# Reading a nanobody interface on a *Legionella* secreted endonuclease

Target, a secreted endonuclease from *Legionella* (possibly one domain of it): MLRFVVMAWAMFMLNSCAAHDERYYRLNPPELIDVMKACPEKQPRHLSCDELKPVFAEVSQMAYQLQINPQRFGSRILSLQEELGKQQALLEQNPNQPQLAADIEKKQQQLAELLAIVRWLEAPEG

Starting nanobody (VHH): QVQLVESGGGLVQAEGSLRLSCLVSGDVPSSYAMGWYRQAPGKQREFVARIGFFGGKEYADSVRGRFTISKDNSKKTLYLQMGSLQPEDTAVYYCRLKTMDTYWGQGTQVTVSS

Predicted complex (target, then binder):
């Protein structure tokens, strides 16, 4: 039992130190774009250019959606925020709800990705 | 291809006003983030104002209260209304459009005399 706990900790630490995964690039679109501009001549350290192509396509599609219909994109953000608020209140009333907690985490990730697109395309860089 | 053309610059006396325009042409999405930047001689380009996808406006502290950014989507034109101009506002003013790429205009000179 103690042996399995130690192995689980070691695997989590190795994964955490491993690198920029797909989740990182979804939350950091400017870095994803810079990496993709250097493809295929310069391969990223932990994910290949081929592995990042679908992530780039999805991030690009979200950027496109914001640009063609910002009202719909904004409504999607507000809807996620409202749904999260209701789910967090339900979890607070009864904390032992693993499915609800998983749904909250998934929505938090989705919301963070949409907000990252807005921050990226509104940034005063340049 | 996206093209930005600034106009409305010129020579103006201190405390005067100018309105800059930036015409957007080419194959652009229906919505985009836009802003104004400026570069004075011997200085780095600096942020002036921007307008976001949801209509939020932000200004550099040095121009807040004196400058107003606006956009007319039907004319594909970004504006900068500049009031209470001072000699330190002298610069080349650039329009910026942000999509997945960044586009700059050629710039328009604003000169504020004493």
């Amino acid at each position: 039992m103690l042996r399995f706990v130690v192995m689980a900790w070691a695997m989590f630490m190795l994964n955490s130190c491993a690198a920029h995964d797909e989740r990182y690039y979804r939350l950091n679109p400017p870095e994803l774009i810079d990496v993709m501009k250097a493809c295929p001549e310069k391969q990223p350290r932990h994910l290949s250019c081929d592995e990042l192509k679908p992530v780039f396509a999805e991030v690009s599609q979200m950027a496109y959606q914001l640009q063609i219909n910002p009202q719909r994109f904004g409504s999607r953000i507000l809807s996620l925020q409202e749904e999260l608020g209701k789910q967090q209140a339900l979890l607070e009333q009864n904390p032992n709800q693993p499915q609800l907690a998983a749904d909250i985490e998934k929505k938090q990730q989705q919301l963070a990705e949409l907000l990252a697109i807005v921050r990226w395309l509104e940034a005063p860089e340049g | 291809q996206v093209q930005l053309v600034e106009s409305g610059g010129g020579l103006v006396q201190a405390e005067g006003s100018l309105r800059l325009s930036c015409l957007v042409s080419g194959d652009v999405p229906s919505s985009y983030a836009m802003g104004w930047y400026r570069q004075a001689p011997g200085k780095q380009r600096e942020f002036v104002a921007r307008i976001g996808f949801f209509g939020g406006k932000e200004y550099a502290d040095s121009v807040r209260g004196r400058f107003t950014i606006s956009k007319d989507n039907s004319k594909k034109t970004l504006y900068l209304q500049m009031g209470s101009l001072q000699p330190e506002d002298t610069a080349v003013y650039y329009c910026r459009l942000k999509t997945m790429d960044t586009y700059w205009g050629q710039g328009t000179q604003v000169t504020v005399s004493s």

Residues are numbered sequentially along each chain, not by an antibody scheme. Both the structures and the outcomes below are computed from modelled complexes, not measured, so whether any of these designs really binds is unknown.

## The site and the starting contacts

The site is mostly helical and largely nonpolar. One patch includes the target's L66, P70, G74, V118 and L121, with Q67 at its edge. Another includes target I33, F56, S60, A63 and W120. Beside them runs a loop, A123 to G126, which offers backbone groups for hydrogen bonds and the acidic side chain of E125; E122 sits just before it.

In the starting model, CDR1 of the binder meets target Q67. F53 and F54 in CDR2 cover the first patch, and M100 in CDR3 fills the second. The side chains of binder R50, R96 and Y37 hydrogen-bond to the target's backbone from E122 to E125, while K98 pairs with the charge on E125.

Each round below makes its substitutions on the best design so far, called the reference.

## CDR2 over the nonpolar patch

Round one tries G52Y/F53Y. G52 has only slight contact with target E122. F53 packs against L66, Q67, P70, L121 and E122, and its backbone hydrogen-bonds to E122. The result is a large predicted loss, and the reference stays. The model gives no trustworthy placement for either tyrosine, so new contacts can't be read. A likely factor is the polar hydroxyl that Y53 brings to a greasy patch, though the bulk added at 52 may matter as much.

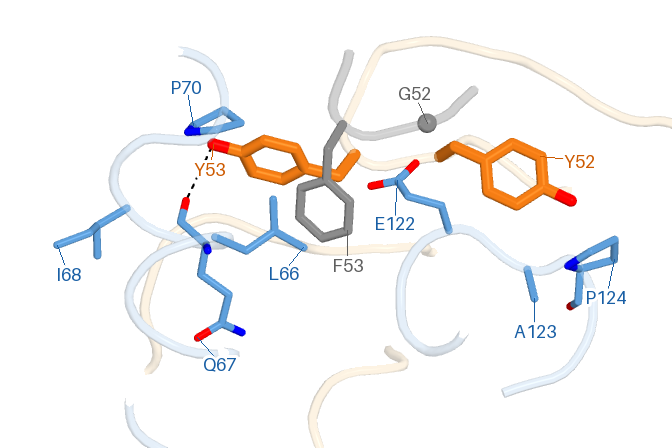
Close-up of G52Y/F53Y, with the old side chains in gray, the new ones in orange and target residues including L66, Q67, P70 and E122 in blue. In every panel, a dashed line is a polar contact in that particular model; the text counts only contacts that most of the models share.

Round two is F54W. The old phenylalanine packs against target L66, P70, G74 and V118. This substitution brings a predicted gain and becomes the reference. W54 keeps all four neighbors and adds a side-chain hydrogen bond to the backbone of P70, while R96 loses its bond to E125 and W104 its contact with G126. Tryptophan probably suits the spot because it is a large aromatic that can also hydrogen-bond.

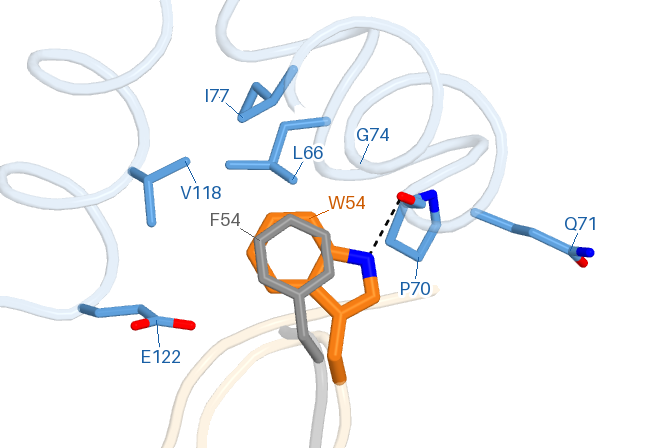
Close-up of F54W, with target residues including L66, P70, G74 and V118.

Round three combines S31R/F53S/D101E. S31 shares a backbone-to-backbone hydrogen bond with target Q67 and touches P70; F53 has the contacts described above; D101 lies near K37 with little contact. The trio takes a large predicted loss and is dropped. No dependable pose comes back. Replacing a big nonpolar ring with a small polar serine at 53 is a plausible cause, but the three changes aren't separated.

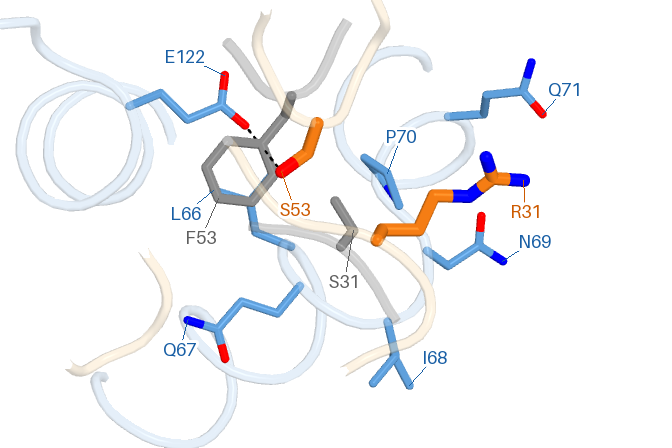
Close-up of S31R/F53S, with target residues including L66, Q67, P70 and E122.

Round four is P29S/G52N/F53L. P29 rests on target Q67, G52 grazes E122, and F53 is again the broad contact. The outcome is a predicted loss, and the reference stays. L53 keeps its backbone hydrogen bond to E122 but no longer packs against Q67 or L121. S29 has only slight contact with Q67, N52 gains little, and S30 loses its hydrogen bond there. Leucine's lack of an aromatic ring may explain part of this, with the other two changes still in play.

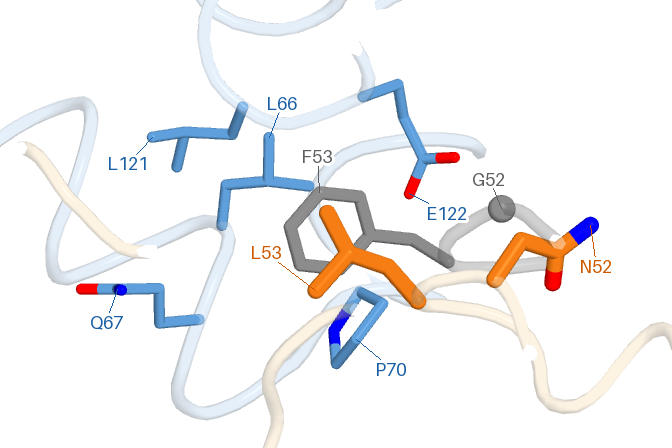
Close-up of G52N/F53L, with target residues L66, Q67, P70, L121 and E122.

## CDR3 beside the acidic loop

Round five is K98R. In the reference, K98 lies against target L121. The substitution leaves the prediction essentially level, so it isn't carried forward. R98 still covers L121 and adds a side-chain hydrogen bond to the backbone of W120, and R96 picks up one to P124. Lysine and arginine are both long and positively charged, which probably accounts for the small difference.

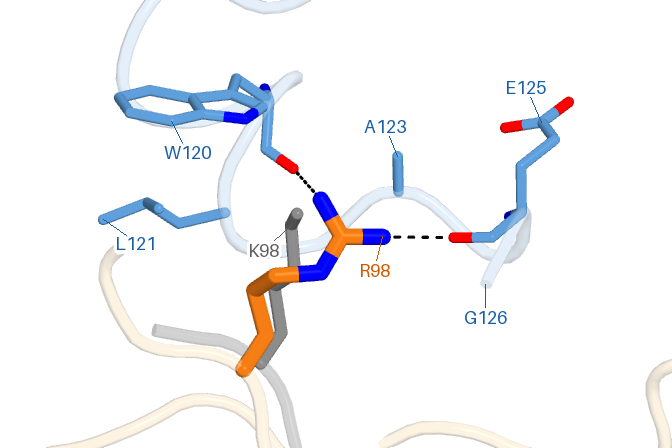
Close-up of K98R, with target residues including W120, L121 and E125.

Round six pairs K98R with S31T. S31 has its backbone hydrogen bond to target Q67 and its contact with P70; K98 again lies on L121. Together they give a predicted gain, and both are carried forward. R98 stays on L121 and hydrogen-bonds to the backbone of G126, yet T31 has no stable contact, A33 lets go of E122 and M100 of F56. The contacts therefore don't explain the gain. Since K98R alone is neutral, the threonine or the pairing seems to matter.

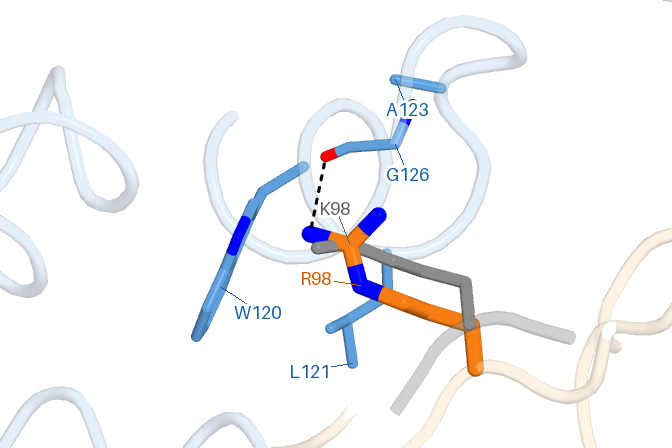
Close-up of K98R from the paired round, with target residues W120, L121, A123 and G126.

## CDR1 beside Q67

Round seven is S30L. By now S30 only grazes target Q67. The change costs a predicted loss, and the reference keeps its serine. L30 finds no lasting partner on the target, even though T31 now meets P70 and A33 meets E122. A nonpolar side chain with nothing to pack against is a reasonable suspect.

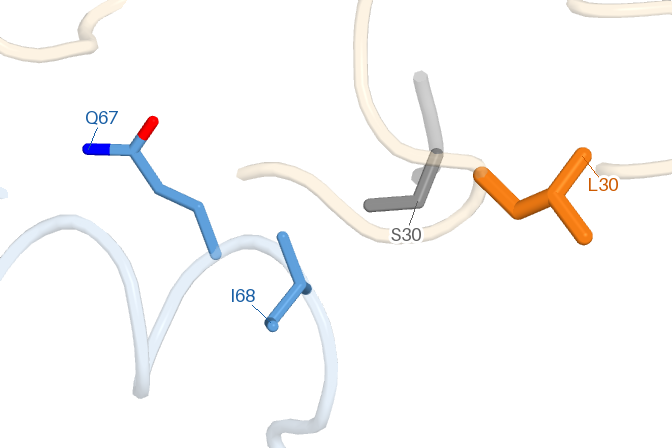
Close-up of S30L, with target residues Q67 and I68.

Round eight is P29N. P29 has no stable target contact in this reference. A predicted loss follows, and proline stays. N29 makes no stable contact either, and M100 even regains F56, so the contacts offer no explanation.

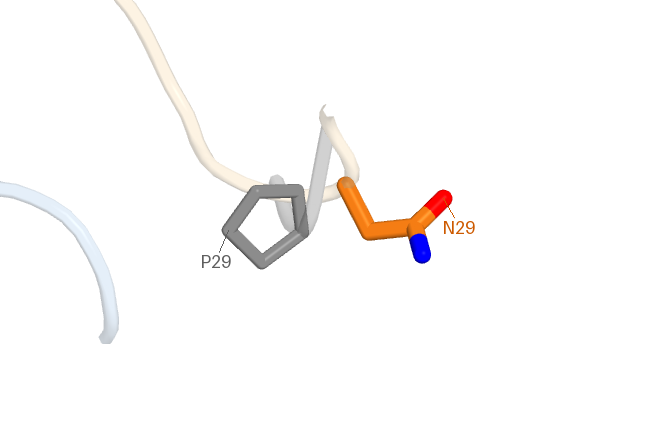
Close-up of P29N, where no target residue is near enough to be drawn.

## Arginines 50 and 96

Round nine is R50P/R96E. The side chain of R50 hydrogen-bonds to the backbone of target E122 and packs on E122 and P124; that of R96 hydrogen-bonds to the backbone of A123 and P124. The pair suffers a large predicted loss and is dropped, with no reliable pose to inspect. Trading two positive charges for a proline and a negative charge, next to E122 and E125, is the likely problem, but the shares of the two changes are unknown.

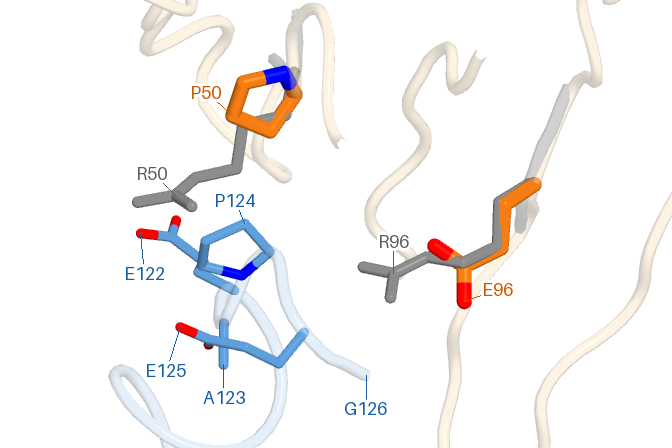
Close-up of R50P/R96E laid onto the earlier design's pose, with target residues including E122, P124 and E125.

Round ten is P29N/T31S/R96T. P29 and T31 have no stable target contacts, while R96 holds the backbone of A123 and P124. This trio earns a predicted gain, and all three are carried forward, returning position 31 to its original serine. S31 recovers its backbone hydrogen bond with Q67 and its contact with P70. N29 has slight contact with Q67 and I68, T96 has none that lasts, A33 regains E122, and M100 now reaches I33 and F56. P29N loses when made alone on the previous reference, so its companions, or the combination, must matter; the recovered contact at 31 is one possible reason.

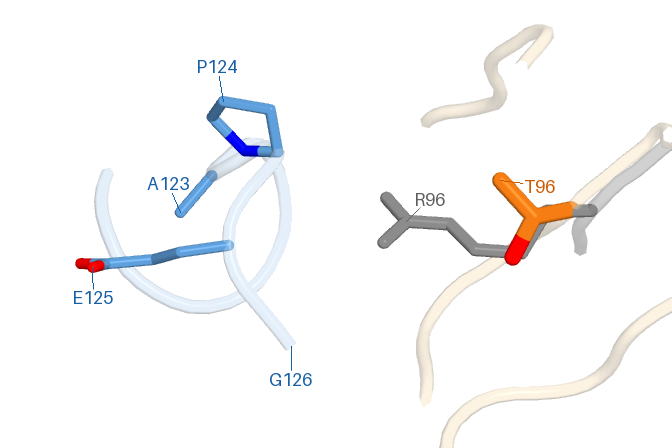
Close-up of R96T, with target residues A123, P124, E125 and G126.

## CDR2 and its neighbors

Round eleven is F53L/W54F/M100L. F53 has its full set of contacts, W54 packs on target L66, P70, G74 and V118 and hydrogen-bonds to the backbone of P70, and M100 packs on I33, F56, S60 and W120. The outcome is a large predicted loss, so none is kept. L53 gives up P70; F54 gives up G74, V118 and the hydrogen bond; L100 gives up I33 and F56. Less nonpolar and aromatic cover is the simplest reading, without dividing the blame.

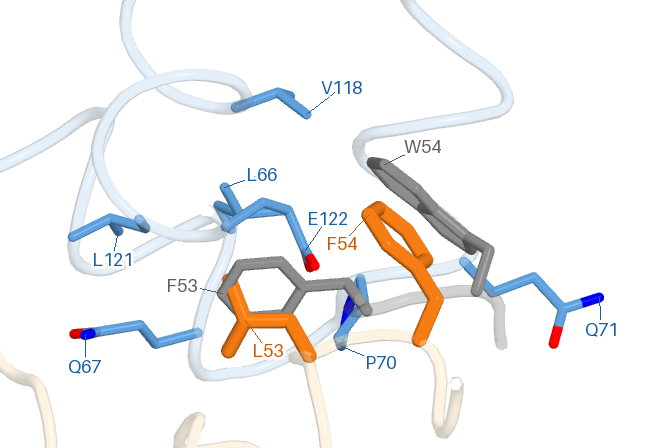
Close-up of F53L/W54F, with target residues including L66, P70, V118 and L121.

Round twelve makes F53L alone, replacing the ring that meets target L66, Q67, P70, L121 and E122. Here too the predicted loss is large, and phenylalanine stays. L53 holds L66, L121, E122 and the backbone hydrogen bond, but not Q67 or P70. R50 also loses its hydrogen bond to E122, and Y37 and F47 stop packing on P124. With nothing else changed, the missing aromatic ring is the likely root.

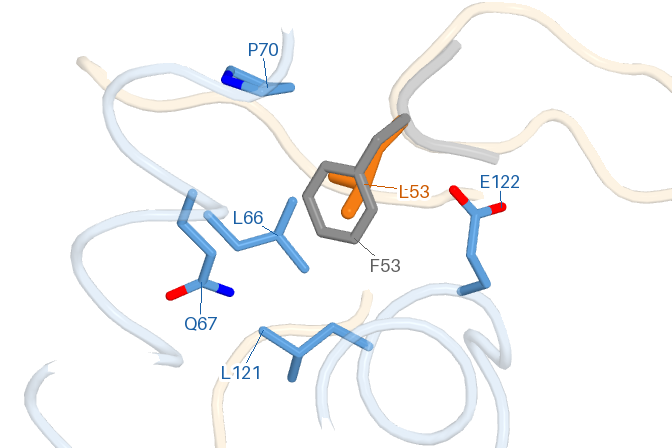
Close-up of F53L, with target residues L66, Q67, P70, L121 and E122.

Round thirteen adds Y32F to F53L. Y32 just grazes target Q67; F53 is as before. Once more there is a large predicted loss, and neither is kept. F32 does pack on Q67, but L53 holds only L66 and E122, and A33 loses E122. The extra nonpolar contact at 32 evidently doesn't make up for the ring at 53.

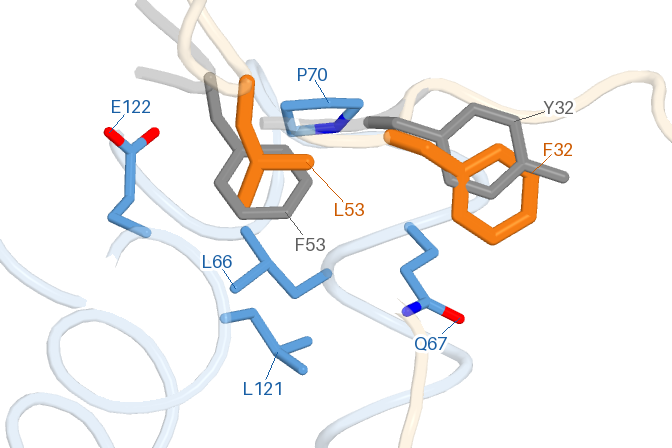
Close-up of Y32F/F53L, with target residues L66, Q67, P70, L121 and E122.

## Position 98 and the edges

Round fourteen is R98H. The side chain of R98 hydrogen-bonds to the backbone of target W120 and E125 and packs on L121. A large predicted loss results, and arginine stays. The pose is too uncertain to read. Histidine is shorter and mostly uncharged at neutral pH, a likely handicap near an acidic loop.

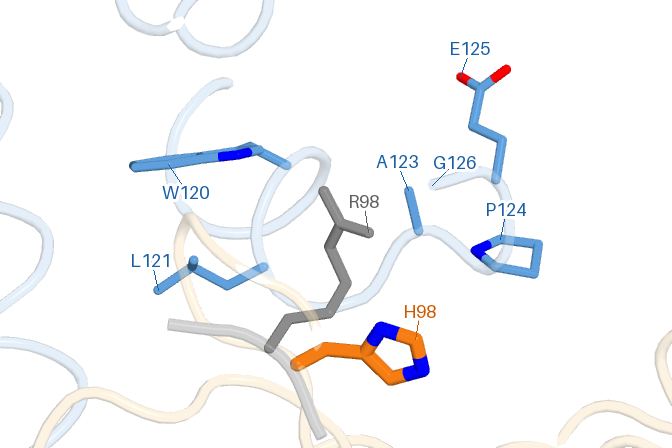
Close-up of R98H laid onto the earlier design's pose, with target residues including W120, L121 and E125.

Round fifteen is A33S/F53L/R98H. A33 packs on target E122; F53 and R98 have the roles already described. The predicted loss is large, again without a usable pose, and the reference is unchanged. F53L and R98H each lose heavily alone, which is enough to account for this and leaves A33S unjudged.

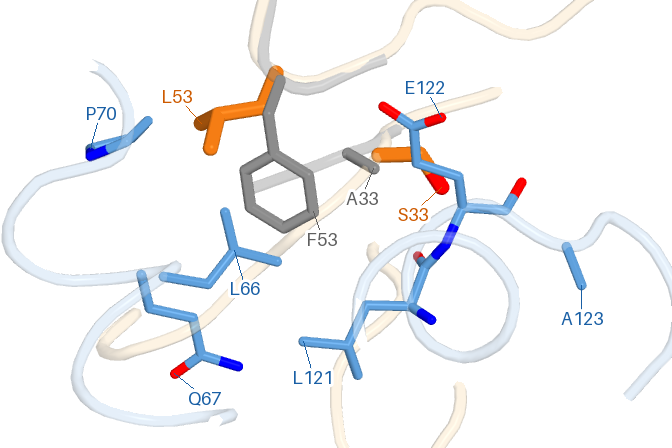
Close-up of A33S/F53L laid onto the earlier design's pose, with target residues including L66, P70, L121 and E122.

Round sixteen is G56D/D101E. G56 has no stable target contact, while D101 forms a salt bridge with K37. The prediction barely moves, and the reference stands. D56 puts a negative charge near E122, E101 loses the salt bridge, and T102 gains contact with E125; small effects may be cancelling.

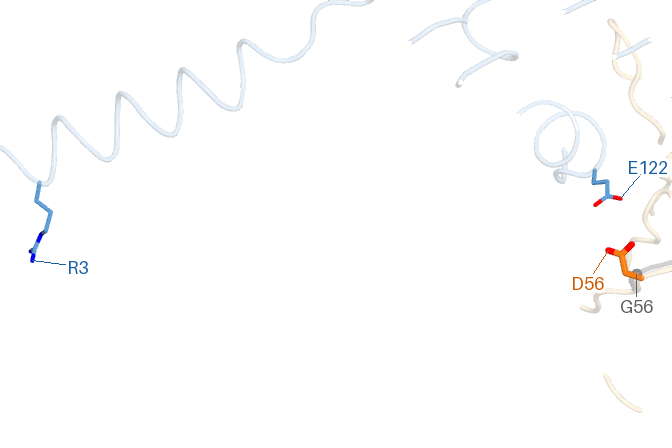
Close-up of G56D, with target residues R3 and E122.

## What this target wants from a binder

The best design is the reference from round ten. It carries P29N, F54W, R96T and K98R relative to the start, a large predicted gain overall, with moderate confidence in its modelled interface.

Final design: QVQLVESGGGLVQAEGSLRLSCLVSGDVNSSYAMGWYRQAPGKQREFVARIGFWGGKEYADSVRGRFTISKDNSKKTLYLQMGSLQPEDTAVYYCTLRTMDTYWGQGTQVTVSS

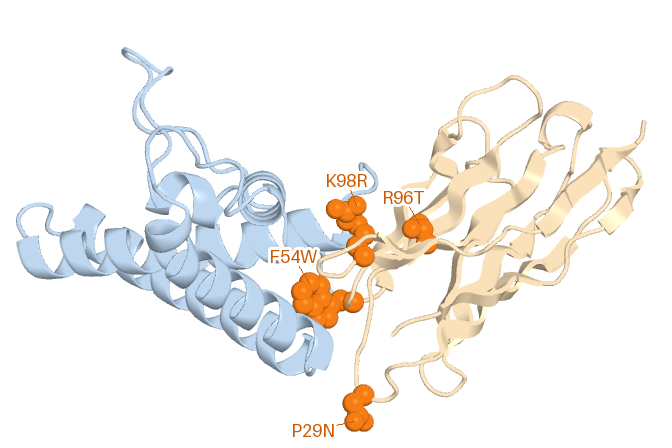
The whole final complex, with the target in pale blue, the binder in pale orange and the side chains that differ from the start as orange spheres.

The predictions favor a broad aromatic surface on the patch around target L66 and P70. Phenylalanine at 53 is the firmest lesson: leucine loses heavily on its own, and tyrosine and serine appear only in losing combinations. At 54, tryptophan is favored over phenylalanine. M100 fills the pocket around F56 and W120, and leucine there is tested only in company.

Near the acidic loop, position 98 calls for a long, positive side chain; lysine and arginine both serve, while histidine does not. R50 is worth keeping for its hydrogen bond to the backbone of E122, though proline there was never tried alone. Position 96 is more forgiving: threonine sits in the best design, but glutamate appears in a large loss.

In CDR1, a small polar residue is favored at 30 over leucine. Serine at 31 offers a backbone hydrogen bond to Q67, although threonine also features in a gain. Asparagine at 29 depends on its surroundings. The main things to avoid are trimming the ring at 53, removing the positive charge at 98, and adding negative charge beside E122 and E125 without a clear benefit.